Nanobody design against a Sporosarcina SLAP domain-containing protein

The target was a SLAP domain-containing protein from Sporosarcina, possibly a single domain of it, with this sequence: MQIVFEATWEATLSDQQKQAFIHQYETKRSVQEEFTATPILLKHKRDGGLVATVFLQNNRDEVLSIREATVCVVNERGDTAAEETFSLSLDIPPFTATPWSFVFLPTYVNSIEEPTDGWKVIIK

Its site spanned helices, strands and loops, and mixed hydrophobic side chains with charged ones. The binder was a nanobody (VHH), which started as: QVQLQESGGGLVQAGGSLRLSCTTSGFISGTLAMSWFRQAPGEEREFVGEIIIGSDRTRYADSVKGRFTISRDNAKNTFYLQMNSLKTEDTAVYYCARESFLDIIFSGDPSDDPWGQGTQVTVSS

Modelled complex:
Amino acid sequence: MQIVFEATWEATLSDQQKQAFIHQYETKRSVQEEFTATPILLKHKRDGGLVATVFLQNNRDEVLSIREATVCVVNERGDTAAEETFSLSLDIPPFTATPWSFVFLPTYVNSIEEPTDGWKVIIK
Amino acid sequence: QVQLQESGGGLVQAGGSLRLSCTTSGFISGTLAMSWFRQAPGEEREFVGEIIIGSDRTRYADSVKGRFTISRDNAKNTFYLQMNSLKTEDTAVYYCARESFLDIIFSGDPSDDPWGQGTQVTVSS
Repeated sequence: MQIVFEATWEATLSDQQKQAFIHQYETKRSVQEEFTATPILLKHKRDGGLVATVFLQNNRDEVLSIREATVCVVNERGDTAAEETFSLSLDIPPFTATPWSFVFLPTYVNSIEEPTDGWKVIIK
Repeated sequence: QVQLQESGGGLVQAGGSLRLSCTTSGFISGTLAMSWFRQAPGEEREFVGEIIIGSDRTRYADSVKGRFTISRDNAKNTFYLQMNSLKTEDTAVYYCARESFLDIIFSGDPSDDPWGQGTQVTVSS
């Protein structure tokens, strides 16, 4: 299993920042499902929105193409804190993880509760 | 921390146009999005729109959708808010903002950048 950065991320991240993501991945990776989203950072924005930065991990042996995703941020109790459908253009190679950030508008954020390590990100 | 400077405000008649600028001395690394907010007298600061760094995708508040456009000039580290078909209710001080995530991940400091002075936009009837 490897970590790869999407081209725009590759062009904008420093080597030090890439190494920090690699370290985060090594401590947080999951292999329980064919495709997983592992939270790196959940943070409320100043406008009332929410940022969810995750590792998207393709555990399959073929390229995973993502063009539209409904993303749910769920607290420890199973309540949906945020839910939005995103349009994107991302191809994840076989057995590869890549970091990705989902930026929720305030209208799709249902909770002001501060995120904890027990919160999950679910991609439908 | 990054210093942000807004400019380009002024007095304009309803139906007119203005272009605001947001400049920074040292961003890109660790920046997820650039956004615009506005604050009318006696009101809370409200979201206007944003551009996601890297993808150049934009999002807008419903009240400005179709009239305002965010863009950037990669060569000048400058972000723009093009405001067309201005209405008197667009009168406000406009602020740009940076959403950073890497600073938080790497330093553990959740602090946002300080707000700048903003730029006044006044739309007369």

Nothing was measured in the laboratory: every structure and outcome here was computed. Numbering runs sequentially along each chain rather than by an antibody scheme. All mutations were in the binder, and each variant was compared with the reference, the best design up to that point. The starting nanobody could not be placed on the target with confidence.

The first variant combined G54H in CDR2 with L102I and I105D in CDR3, and its predicted interaction with the target was essentially unaffected. It too lacked a reliable pose, leaving no contacts to interpret, and the starting design remained the reference.

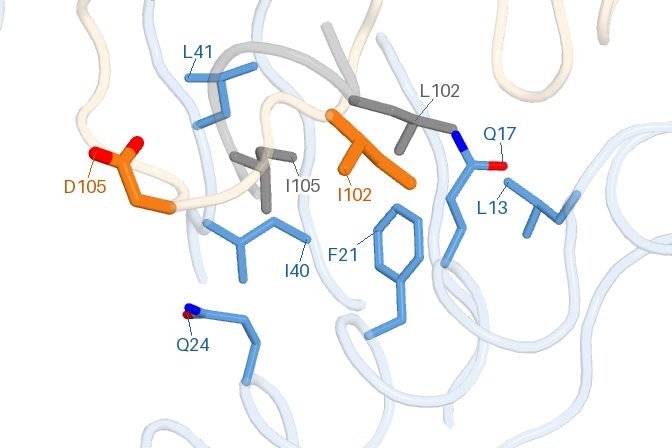
L102I and I105D near target Q17, F21, I40 and L41, with old side chains gray, new ones orange and target residues blue. Here and below, any dashes link polar atoms that lie close in one sampled model; a bond that most other predictions lack is treated as absent in the text.

With A33I in CDR1 and G54E in CDR2, the binder likely ranked above the reference. A credible pose emerged, in which I33 rested against target K45 and V103 while E54 only grazed target T8, W9, W100 and S101. The larger isoleucine may have supplied a hydrophobic foothold, although its effect could not be separated from that of E54. Both were carried forward.

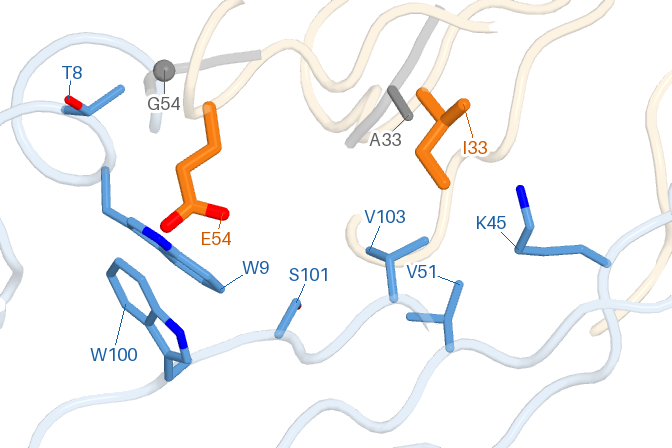
G54E and A33I with target T8, W9, K45, W100, S101 and V103.

The variant carrying R98Y, D103L and D112E, all in CDR3, seemingly had a lower predicted affinity than the reference. Y98 kept the backbone hydrogen bond to target R46, and L103 gave up only a faint contact with target Q17. D112 had formed a salt bridge with target K43 and lain against R46, whereas E112 held neither. Binder E99 also lost its bridge to K43. Weaker pairing with this basic patch probably outweighed the new packing that binder E99 and F101 found there. The reference stood.

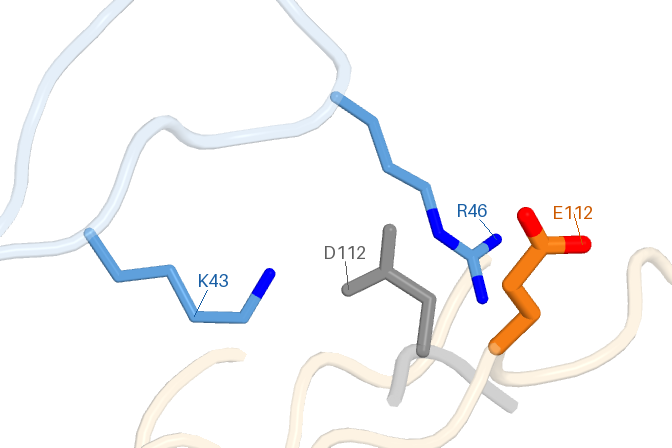
D112E beside target K43 and R46.

As long as the CDR3 mutations E99R, F101V and D112Y were included, the binder was expected to underperform the reference by a wide margin. E99 and D112 had both paired with target K43, and F101 had touched target W9; now no dependable pose remained. Removing both acids and putting an arginine beside a positive patch was a plausible cause, and the variant was dropped.

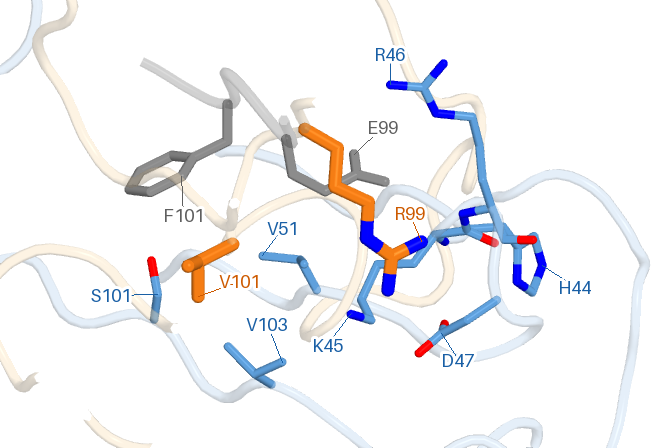
F101V and E99R, laid onto the earlier design's pose, near target K45, R46, D47 and V51.

When G30A in CDR1, S55D in CDR2 and D112W in CDR3 were introduced, the modelled complex was much tighter. G30 had merely brushed target Q17, but A30 nestled against T8 and W9 and made a backbone hydrogen bond to T12. Its binder neighbours followed, S29 meeting target T12 and T31 meeting W9 and F21. D55 reached target W100, where serine had made no lasting contact. W112 stayed against target R46, although positions 112 and 99 both lost their salt bridges to K43. Better seating of CDR1 on the helical surface may have contributed, but no mutation was tested alone.

This variant became the reference. In its pose, binder E99 paired with target K45 and R46. Binder E54 lay against target W9, W100 and S101, and was hydrogen-bonded to T8, W9 and the S101 backbone.

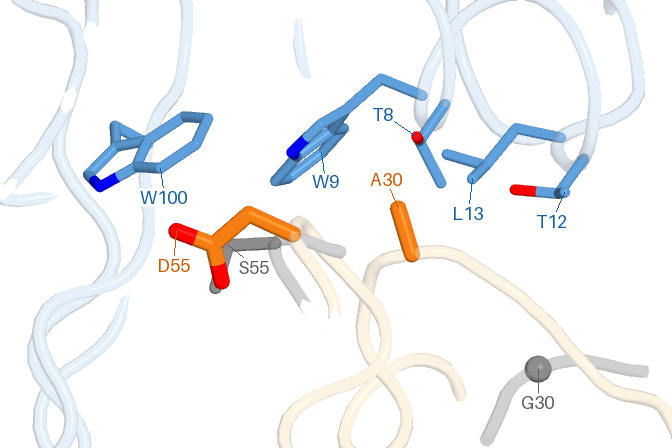
G30A and S55D, with the old binder laid onto the new pose, near target T8, W9, T12 and W100.

In the variant with I28S in CDR1, E54L in CDR2 and I104W in CDR3, the predicted interaction suffered badly. I28 had hardly engaged the target, and W104 added target L41 to the existing K43 contact. L54, whose side chain cannot form hydrogen bonds, left target W100 and S101 and lay on W9, T12 and L13, while binder A30 lost its hold on T8, W9 and T12. The leucine may have competed with CDR1 for that surface. None of these mutations was kept.

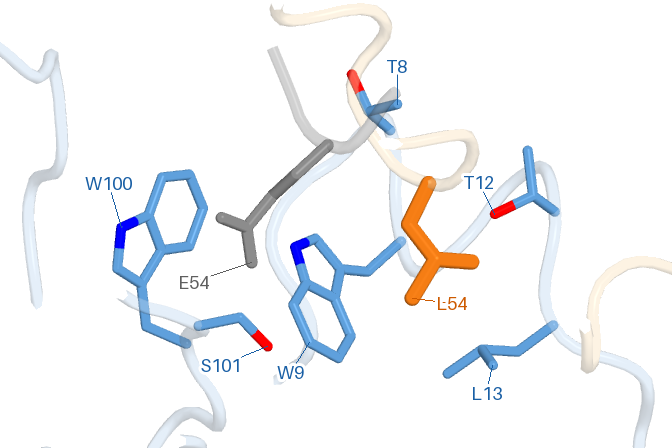
E54L among target W9, T12, L13, W100 and S101.

With A30G, E54I and W112D, the binder likely ranked far below the reference. G30 returned to a glancing contact with target Q17, and binder S29 and T31 lost their packing. I54 retained only target W9, with no hydrogen bonds. D112 recovered its salt bridge to target K43, apparently too little to offset the other changes, and the reference was retained.

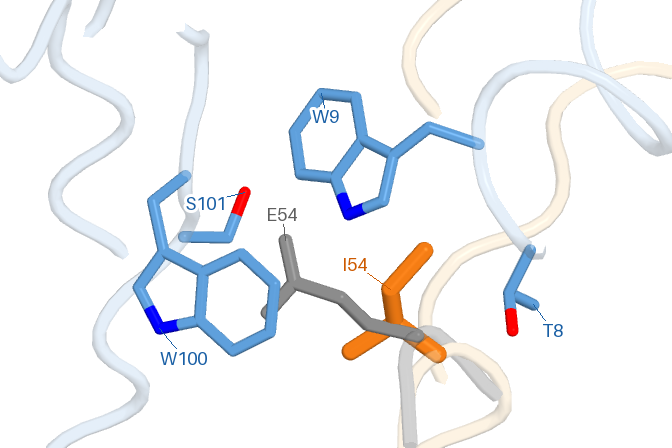
E54I with target T8, W9, W100 and S101.

For the I28L, E54L and E99D variant, computed affinity seemed far lower than the reference's. L28 made no stable contact. L54 again moved onto target T12 and L13, and packing by binder S29 and A30 was lost. E99 had bridged target K45 and R46 and bonded to the R46 backbone, but D99 kept only the R46 salt bridge, suggesting that reach mattered as well as charge. The variant was set aside.

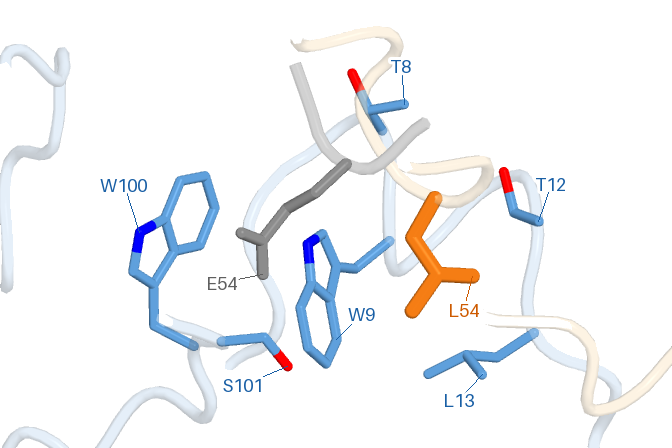
E54L beside target T8, W9, T12, L13, W100 and S101.

As long as it carried A30Y and E99Q, the binder was predicted to fall well short of the reference. It could no longer be positioned reliably. Tyrosine may have been too bulky for alanine's place against target T8 and W9, and neutral glutamine could not reproduce the salt bridges to target K45 and R46. Either could have been responsible, and neither was kept.

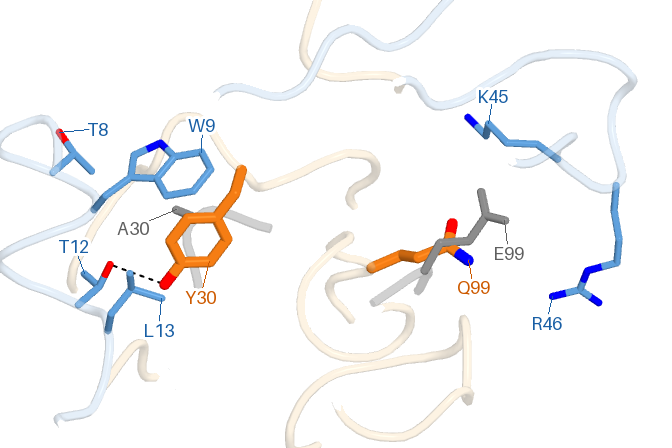
A30Y and E99Q with target T8, W9, T12, K45 and R46.

When I28V was introduced with the CDR2 mutations D55E and R59G, the predicted complex was weaker. V28 had no steady partner, and E55 lost aspartate's contact with target W100. R59 had formed a salt bridge with target E84, bonded to the V103 backbone and leaned on L105, none of which glycine did. Binder R57 took over the E84 and V103 interactions, perhaps softening the loss. The reference was unchanged.

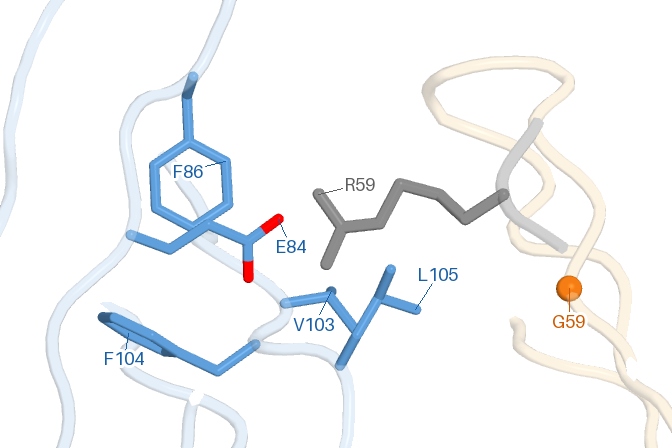
R59G near target E84, V103 and L105.

The modelled interaction between the target and the I33Y, E50S and E99Q variant suffered greatly. No trustworthy pose survived. In the reference, I33 sat on target V103, while E50 in CDR2 and E99 both paired with target K45. Stripping that lysine of its acidic partners, or crowding V103 with a ring, could have explained the result. These mutations were discarded.

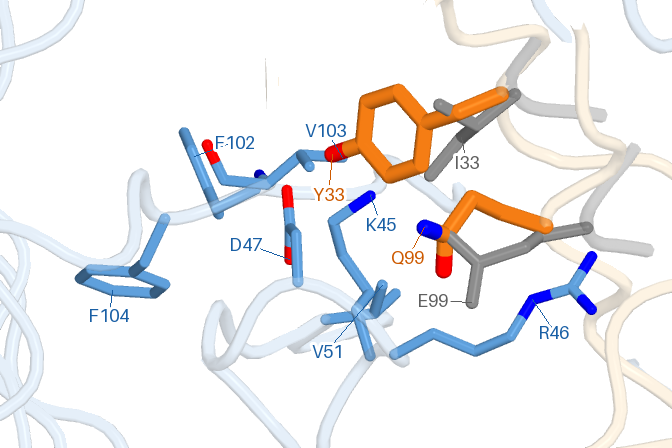
E99Q and I33Y, laid onto the earlier design's pose, near target K45, R46 and V103.

With E54L and R57I in CDR2 and E99D in CDR3, the binder likely ranked far beneath the reference. I57 settled on target W100, where arginine had only skimmed S87, S101 and V103, and binder D55, L102 and I105 gained contacts. However, L54 again sat on target W9, T12 and L13, now with a backbone hydrogen bond to W9, as binder S29 and A30 lost packing. D99 held only target R46. The added contacts apparently could not repay these recurring losses, and the reference stayed.

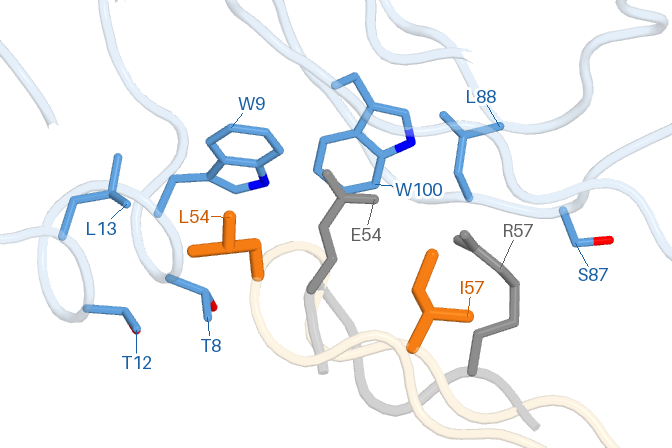
E54L and R57I with target W9, T12, L13, S87 and W100.

Seemingly, the I33E, E50F and W112E variant had a much lower predicted affinity than the reference. Its placement was uncertain, so only the old contacts offered clues. A charge had replaced the hydrophobic group on target V103, an acid paired with target K45 was gone, and so was the indole against target R46. The variant was not taken further.

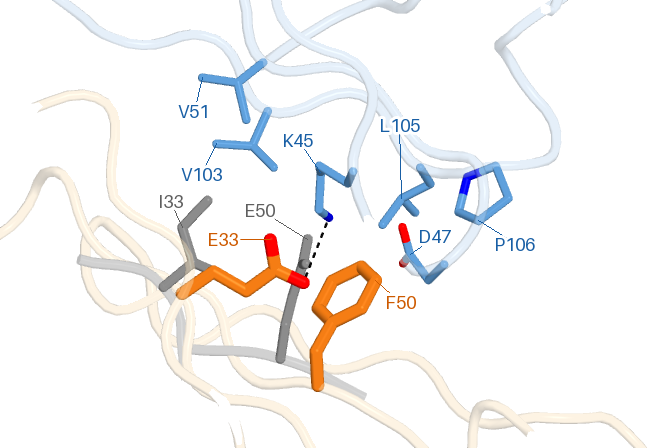
E50F and I33E near target K45, D47, V51 and V103.

As long as E54N, E99D and W112D were present, the binder was expected to trail the reference by a long way. N54 preserved glutamate's contacts except for a backbone hydrogen bond to target T8. D112 bridged target K43 and R46, while D99 again lost target K45 and the R46 backbone. The contacts only partly explained so large a drop, though the shorter acid at 99 and the missing tryptophan were both candidates. The reference held.

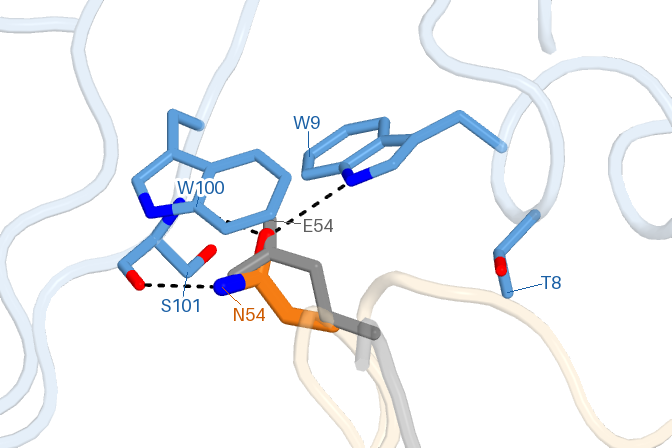
E54N with target T8, W9, W100 and S101.

When S100A, F101I and G108D were introduced in CDR3, the modelled complex was tighter. Position 100 made no steady contact before or after, D108 lost glycine's slight touch on target K43, and I101 kept target V51 but released L41. Nearby, binder I105 gained target I40 and binder F106 gained F21. Elsewhere, binder T31 left target F21, D55 left W100, and E54 lost its backbone bond to T8. CDR3 may have settled better on the hydrophobic surface, but the mutated residues' own contacts did not explain the gain. All three mutations were kept.

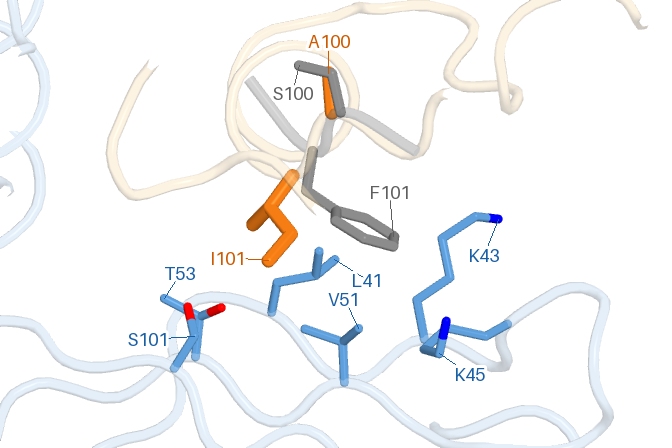
F101I and S100A near target L41, K43, K45, V51 and T53.

That variant was the best overall, predicted to bind far better than the start. It carried G30A, A33I, G54E, S55D, S100A, F101I, G108D and D112W, and its sequence was: QVQLQESGGGLVQAGGSLRLSCTTSGFISATLIMSWFRQAPGEEREFVGEIIIEDDRTRYADSVKGRFTISRDNAKNTFYLQMNSLKTEDTAVYYCAREAILDIIFSDDPSWDPWGQGTQVTVSS

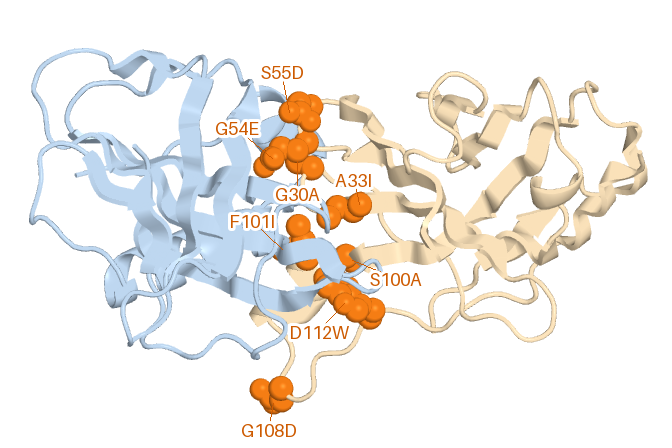
The final complex, with the target pale blue, the binder pale orange and side chains that differ from the start as orange spheres.

Taken together, the predictions favored a binder that surrounded target K45 and R46 with acids and aromatic rings: glutamates at 50 and 99 and tryptophan at 112, supported by framework F37 and W115. Around target W9, they favored a small alanine at binder position 30 and a hydrogen-bonding glutamate at 54. Binder I33 and I52 covered target V103, with R59 pairing with target E84. In CDR3, hydrophobic side chains at 101, 102 and 104 to 106 covered target F21, I40, L41 and V51.

The predictions disfavored variants with an aliphatic residue at 54, a shorter, neutral or positive side chain at 99, or an acid in place of W112. The same held for glycine or tyrosine at 30, tyrosine or glutamate at 33, and loss of E50 or R59. Because mutations always came in groups, each preference remained an inference, best supported where it recurred, as at binder positions 54 and 99.